Antibody variants against small nuclear ribonucleoprotein E

The target is small nuclear ribonucleoprotein E: MAYRGQAQKVQKVMVQPINLIFRYLQNRSRIQVWLYEQVNMRIEGCIIGFDEYMNLVLDDAEEIHSKTKSRKQLGRIMLKGDNITLLQSVSN

The starting antibody Fv, numbered sequentially along each chain: VH: QVQLVQSGAEVKKPGSSVKVSCKASGYTFTSADISWVRQAPGQGLEYLGYIVPEVIIPNYNEKFKGRVTITADKSTSTAYMELSSLRSEDTAVYYCARPDSSSSSSNNEDVWGQGTMVTVSS VL: DVVMTQSPLSLPVTLGQPASISCRSSQSVVDDGGNNRLNWFQQRPGQSPRRLIYKASNRDSGVPDRFSGSGSGTDFTLKISRVEAEDVGVYYCMQDRKLPATFGQGTKLEIK

A model of the two together, with the target as the first chain:
């Protein structure tokens, strides 16, 4: 009895999001955000809020183009949590 | 004129809840955050949290262990702070405030509500 | 939480004389942009607080130039060059570098 199939959809491990985001918020960290299916750019900004769905509010946000490293100012934005793949602090 | 006008004084029993309103006028409500601060009689100032009204996302001081709920209604330009499971030590004047929201504002000035006295007694 | 410590807690001053209030933070309040996230508030008797100084040294609109702020990192000072009767009240420093924002204990300024 073999139940080896093609790799099934992997459920995202949720160990990090709430506790990590809360720590970034408490420290008013500037963070970089990678978005689902967005290979050409990432978003950087200072986290000022989040909700239970991991929607984030970023202040002084920038769009950073991956190849040219150019930066576009976005000001204050909200990122929908379901589009976020990775969060990382810009500084220690 | 930029104003924040708060709801009137309340007397509450321990274990109940209070909801304080803060009506903004004289500016675009969604252009600035609203913060909440309290002051127990004869004491200093204590920060409760804030809300980003454009997207209705609050942030709270963890000290209150989820007893504080901060909301806003864009259609009435009103922010709300609700404090539940009231204790006698929650007796205080509660203020709303609009801090300077702009990074490039040439007219930097905060605005405070008049305060709302909440008395918790049996 | 970042602890903000003010001194003195009580400050009797003669009209027309200078006053100085110290504020120390338990950790640096410098943000990623190099700004000192330190504010000074005045609370006159029976009134709401009013911000005087933001980012350590910038006066809010309408604040008299006899008020000045200085300092960096963890040590900050509010000065009043010539105290007037209307300056009576309690003065608070506040940091908003880390959440939650925290206030000092307050300094009560009185005319003696």
């Amino acid at each position: 009895m073999a139940y080896r199939g093609q790799a099934q959809k992997v459920q995202k491990v949720m160990v990090q999001p709430i506790n990590l985001i809360f720590r970034y918020l408490q420290n008013r960290s500037r963070i970089q955000v990678w978005l689902y299916e967005q290979v050409n750019m990432r978003i950087e900004g200072c986290i000022i809020g989040f909700d239970e769905y991991m929607n984030l509010v970023l202040d002084d946000a920038e769009e950073i183009h991956s190849k040219t490293k150019s930066r576009k100012q976005l000001g204050r934005i909200m990122l929908k949590g379901d589009n976020i793949t990775l969060l990382q602090s810009v500084s220690n | 004129q930029v104003q924040l006008v708060q709801s009137g004084a309340e007397v509450k029993k321990p274990g109940s809840s209070v909801k304080v309103s803060c009506k903004a006028s004289g500016y675009t409500f969604t252009s600035a955050d609203i913060s909440w601060v309290r002051q127990a009689p004869g004491q200093g100032l204590e920060y409760l949290g804030y809300i980003v009204p454009e997207v209705i996302i609050p942030n709270y001081n963890e000290k209150f262990k989820g007893r504080v709920t901060i909301t806003a209604d864009k259609s009435t330009s009103t922010a709300y702070m609700e404090l539940s499971s009231l204790r006698s030590e929650d007796t205080a004047v509660y203020y709303c405030a609009r801090p300077d929201s702009s990074s490039s504002s040439s007219n930097n000035e905060d605005v405070w509500g008049q305060g709302t006295m909440v008395t918790v007694s049996s | 939480d970042v602890v903000m410590t003010q001194s003195p807690l009580s400050l009797p001053v003669t009209l027309g004389q200078p006053a100085s209030i110290s504020c120390r933070s338990s950790q640096s309040v410098v943000d990623d942009g190099g700004n000192n996230r330190l504010n000074w508030f005045q609370q006159r008797p029976g009134q709401s607080p009013r911000r005087l100084i933001y980012k350590a040294s910038n006066r809010d609109s309408g604040v008299p130039d006899r008020f000045s702020g200085s300092g960096s990192g963890t040590d900050f000072t509010l000065k009043i060059s010539r105290v007037e009767a209307e300056d009576v009240g309690v003065y608070y420093c506040m940091q908003d570098r880390k959440l939650p924002a925290t206030f000092g204990q307050g300094t009560k300024l009185e005319i003696k």

All structures and binding effects described here are computed predictions, and none has been measured.

1. What does light-chain G33R do in CDR-L1? Result: it is predicted to strengthen binding. Glycine makes no consistent contact with the target, whereas arginine forms salt bridges with target Asp60 and Glu62 and lies against Arg30. Those bridges appear to outweigh the positive charge nearby on target Arg30 and Arg71. This variant becomes the current lead.

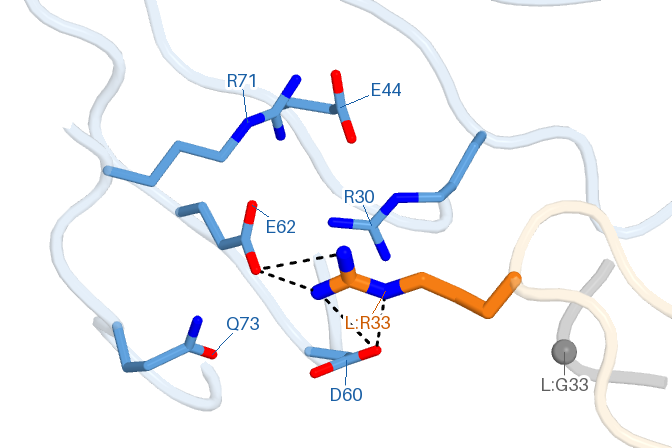
Light-chain G33R, with the old residue gray, the new one orange, and target residues including Arg30, Asp60 and Glu62 blue. These views use one predicted model apiece and draw its polar contacts as dashes; a bond that most other predictions lack is treated as absent in the text.

2. How does heavy-chain V55I in CDR-H2 fare together with light-chain R33N? Result: the pair scores below the current lead. Valine only grazes target Val57 and Met78, while isoleucine settles against both, plus Gly49 and Phe50. Asparagine, however, gives up the salt bridges to target Asp60 and Glu62. That loss is the likelier cause, though the changes are not tested separately.

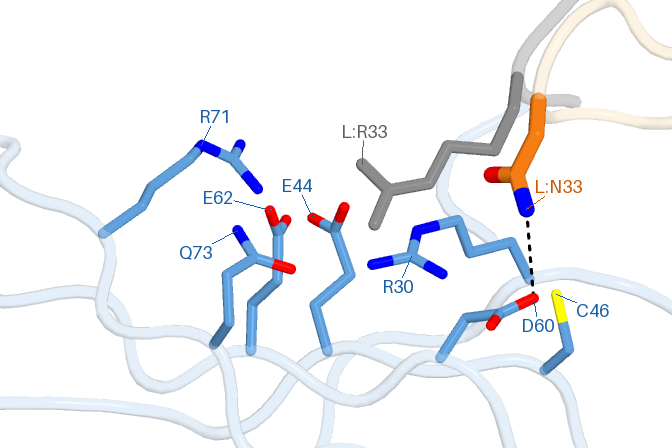
Light-chain R33N beside target Arg30, Cys46, Asp60 and Glu62.

3. What happens with light-chain L99H in CDR-L3? Result: this change is expected to hurt. Leucine rests against target Leu25, Gln26 and Arg28. Histidine keeps the contact with Gln26, including a hydrogen bond between the backbones, but loses the others. A flat, polar ring probably fits this surface less well than a branched, nonpolar side chain.

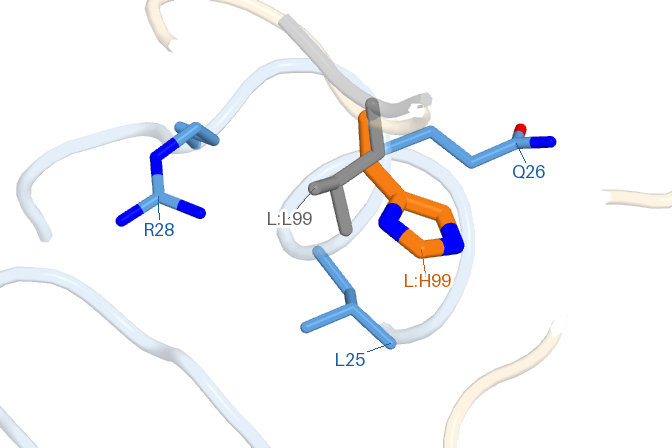
Light-chain L99H with target Leu25, Gln26 and Arg28.

4. What comes of combining heavy-chain S103R in CDR-H3 with light-chain D32K in CDR-L1? Result: the variant is inferior by the score. The new arginine merely brushes target Asp59. Lysine loses the aspartate's packing and backbone hydrogen bond with target Arg30, and neighboring light-chain Arg33 loses its bridge to target Glu62. The disturbed CDR-L1 contacts are a plausible explanation, although either change could contribute.

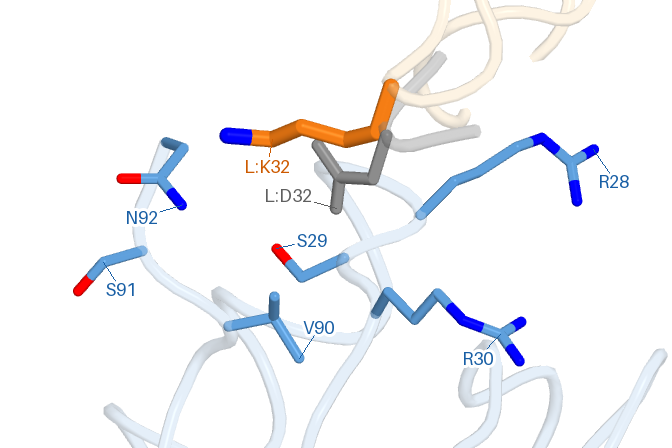
Light-chain D32K near target Arg30, Val90 and Asn92.

5. How does heavy-chain V55L compare? Result: it is predicted to be neutral. Leucine makes fuller contact than valine with target Val57 and Met78, and also reaches Asn55. Elsewhere, heavy-chain Asn59 gains a hydrogen bond to target Gln26, while heavy-chain Ile57 loses contact with target Gly49. Gains and losses may cancel, and valine stays.

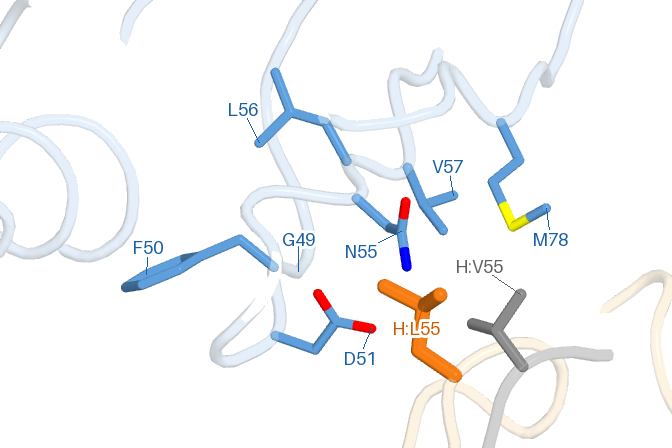
Heavy-chain V55L among target Asn55, Val57 and Met78.

6. What is the effect of light-chain A101D in CDR-L3? Result: the change is predicted to be beneficial. Alanine has no lasting contact with the target, but aspartate forms a salt bridge with target Arg28. Giving that arginine an oppositely charged partner probably accounts for the gain in this setting. The change joins light-chain G33R in the current lead.

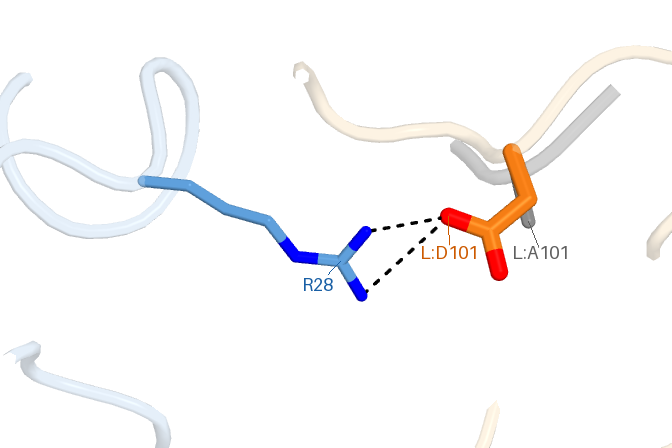
Light-chain A101D and target Arg28.

7. Does light-chain D32E make a difference? Result: it scores about level with the current lead. Glutamate preserves the hydrogen bond to the target's Arg30 backbone and the contacts with Arg30 and Val90, and adds one with Ser29. Either acidic side chain seems able to do this job, and aspartate is retained.

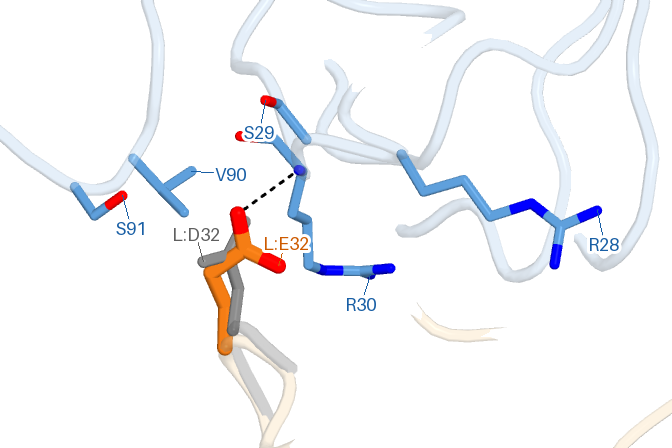
Light-chain D32E beside target Ser29, Arg30 and Val90.

8. What about an aromatic ring in CDR-H3, through heavy-chain S103Y? Result: predicted binding is essentially unchanged. In the current lead, serine sits against target Gly75, whereas tyrosine meets target Cys46 and Asp60. The larger side chain seems to trade one contact patch for another of similar value, and it is not kept.

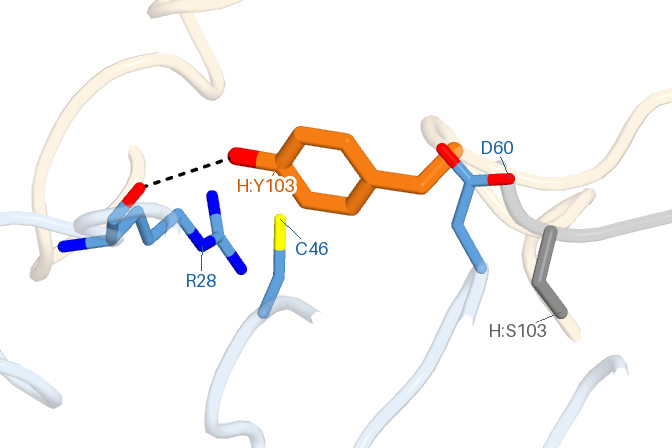
Heavy-chain S103Y near target Arg28, Cys46 and Asp60, with the old binder laid onto the new pose.

9. What follows from heavy-chain D33W in CDR-H1 plus light-chain R33N? Result: the combination is predicted to weaken binding greatly. It removes both the aspartate that pairs with target Arg76 and the arginine that pairs with target Asp60 and Glu62. The variant cannot be placed reliably on the target, so its new contacts are unknown. Losing charge pairs on both chains may be responsible, as may the bulk of tryptophan.

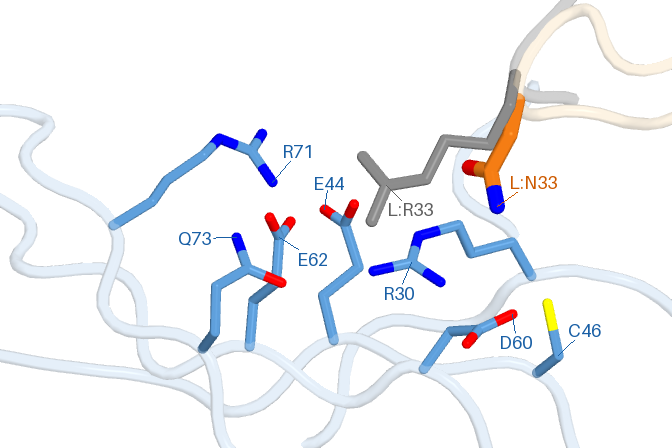
Light-chain R33N, shown with target Arg30, Asp60 and Glu62.

10. Where does heavy-chain S103Y land when paired with light-chain R33G? Result: this variant scores below the current lead. Tyrosine leans on target Arg28 and Cys46, while glycine forfeits the salt bridges to target Asp60 and Glu62. Because the tyrosine alone is neutral in variant 8, the missing arginine is the probable cause.

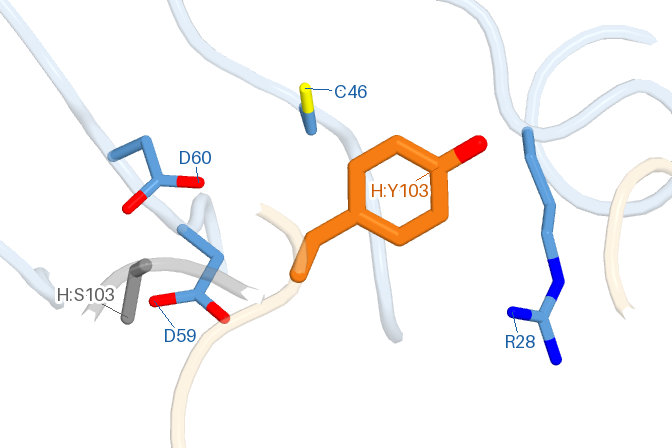
Heavy-chain S103Y near target Arg28 and Cys46, with the old binder superimposed on the new pose.

11. How does heavy-chain S103N perform? Result: it is expected neither to help nor to hurt. Serine's contact with target Gly75 gives way to glancing contacts with target Cys46, Ile48, Asp59 and Asp60. As with tyrosine, the outcome suggests that little depends on this side chain. Serine remains.

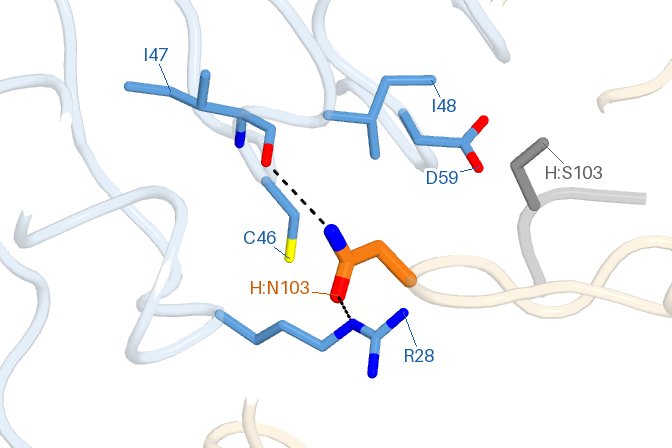
Heavy-chain S103N near target Cys46, Ile48 and Asp59, with the old binder overlaid on the new pose.

12. What does a longer acidic side chain, heavy-chain D33E, do? Result: the predicted effect is neutral. Glutamate keeps the salt bridge to target Arg76. Around it, the backbone of heavy-chain Ser31 gains a hydrogen bond to the same arginine, and heavy-chain Val55 takes over from Ile57 against target Gly49. Charge seems to matter more than exact length here, and the current lead keeps aspartate.

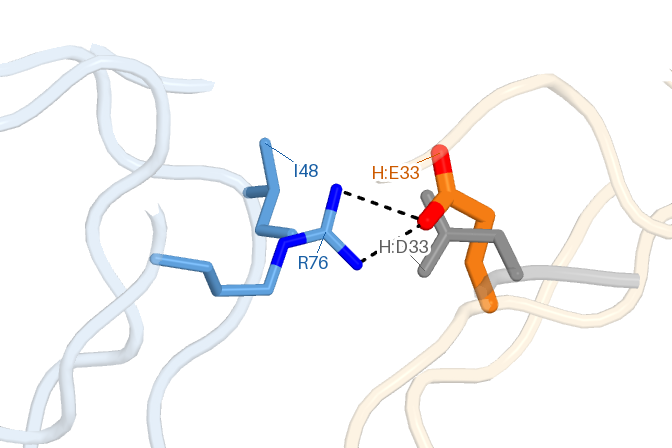
Heavy-chain D33E with target Ile48 and Arg76.

13. How do heavy-chain V52I in CDR-H2 and heavy-chain P99R in CDR-H3 fare together? Result: the variant is superior by the score. Valine contacts target Ile48, and the larger isoleucine spans both Ile48 and Val57. Proline has no consistent target contact, while arginine comes near the like charge of target Arg28, which does not explain a gain. Better hydrophobic packing is plausible, but neither change can be credited alone. Both enter the current lead.

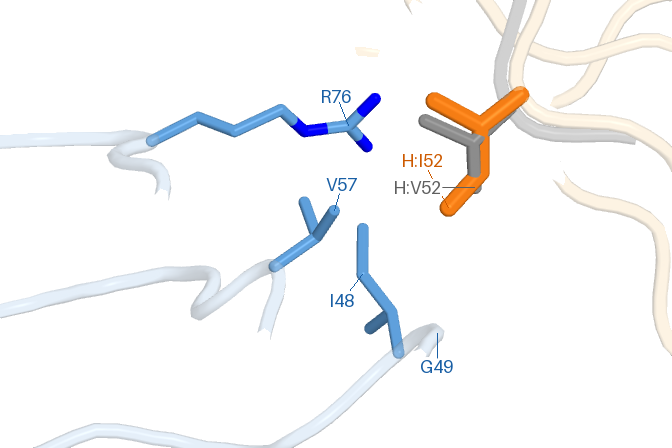
Heavy-chain V52I beside target Ile48, Gly49 and Val57.

14. What happens when heavy-chain N108V in CDR-H3 accompanies light-chain D101S? Result: the pair scores about the same as the current lead. Neither residue at heavy-chain position 108 engages the target, and serine loses the salt bridge to target Arg28. Meanwhile, heavy-chain Asn107 gains a hydrogen bond to target Arg76, and heavy-chain Val55 meets target Met78. These may compensate, so the bridge appears dispensable in this combination. Neither change is carried forward.

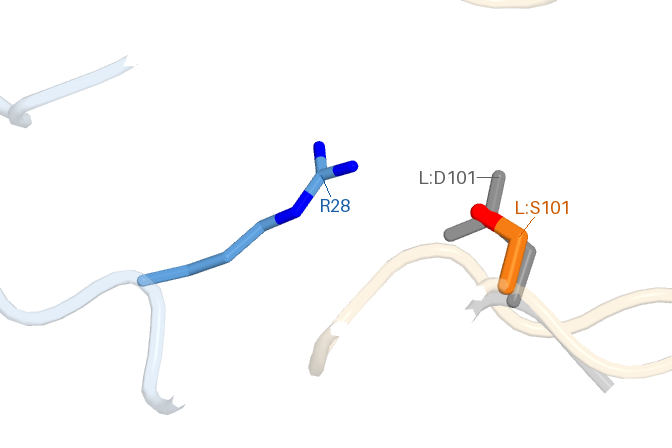
Light-chain D101S and target Arg28.

15. What is the outcome of heavy-chain D33S with light-chain D96Y in CDR-L3? Result: together they are predicted to be deleterious. Serine offers target Arg76 a hydrogen bond in place of a salt bridge. Tyrosine retains the bond that light-chain position 96 makes through its backbone to target Arg28. This points to the lost charge pair as the cause, without isolating it.

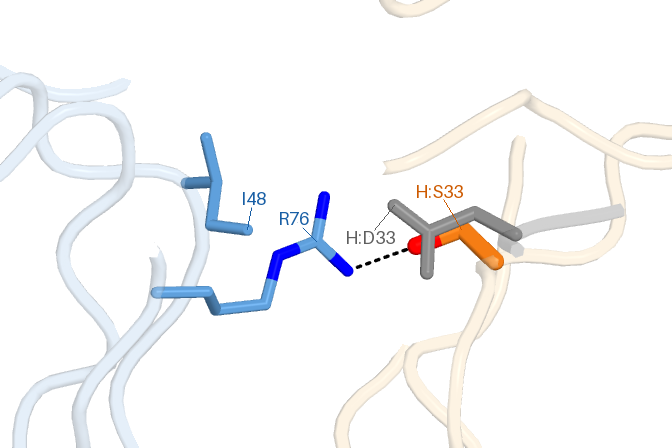
Heavy-chain D33S near target Ile48 and Arg76.

16. What does heavy-chain Y50I do in CDR-H2? Result: it is expected to hurt binding. Tyrosine forms a hydrogen bond with the backbone of target Ile48, whereas isoleucine, shorter and without a hydroxyl, makes no lasting contact. Heavy-chain Asn59 picks up a bond to that backbone, apparently without making up the loss. Tyrosine stays.

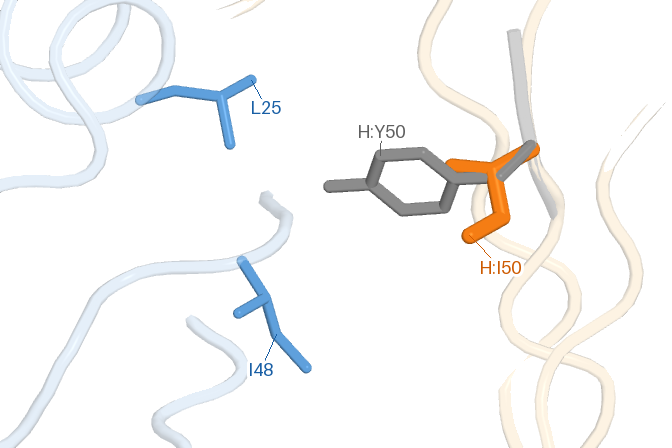
Heavy-chain Y50I with target Leu25 and Ile48.

The best design overall is variant 13, which carries light-chain G33R and A101D with heavy-chain V52I and P99R. It scores far above the start, and its interface is predicted with confidence.

Its sequence: VH: QVQLVQSGAEVKKPGSSVKVSCKASGYTFTSADISWVRQAPGQGLEYLGYIIPEVIIPNYNEKFKGRVTITADKSTSTAYMELSSLRSEDTAVYYCARRDSSSSSSNNEDVWGQGTMVTVSS VL: DVVMTQSPLSLPVTLGQPASISCRSSQSVVDDRGNNRLNWFQQRPGQSPRRLIYKASNRDSGVPDRFSGSGSGTDFTLKISRVEAEDVGVYYCMQDRKLPDTFGQGTKLEIK

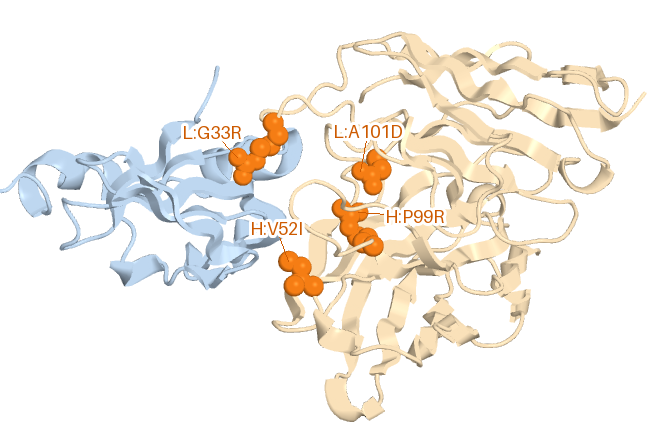
The whole final complex, with the target pale blue, the binder pale orange and the side chains that differ from the start as orange spheres.

What does this target want from a binder? The predictions favor well-placed partners for its charged residues. Light-chain position 33 does best with arginine, facing target Asp60 and Glu62, and heavy-chain position 33 with aspartate or glutamate, facing target Arg76. Either acid also suits light-chain position 32, beside target Arg30. Light-chain Asp101, opposite target Arg28, is favored over alanine, though serine is tolerated in one combination.

The predictions also favor nonpolar side chains on the target's strands and helix: heavy-chain Ile52 and Ile57 over target Ile48, Gly49, Phe50 and Val57, and light-chain Leu99 against target Leu25 and Gln26. The support for heavy-chain Ile52 comes only in company with heavy-chain Arg99, and Ile57 is never varied. Heavy-chain Tyr50 is preferred to isoleucine, probably for its hydrogen bond to the target backbone.

The variants to avoid, by these predictions, are those that remove the charge at position 33 of either chain, put histidine at light-chain 99 or isoleucine at heavy-chain 50, or combine light-chain Lys32 with heavy-chain Arg103. Extra bulk alone at heavy-chain 55 or 103 brings no predicted benefit, even when it makes new contacts.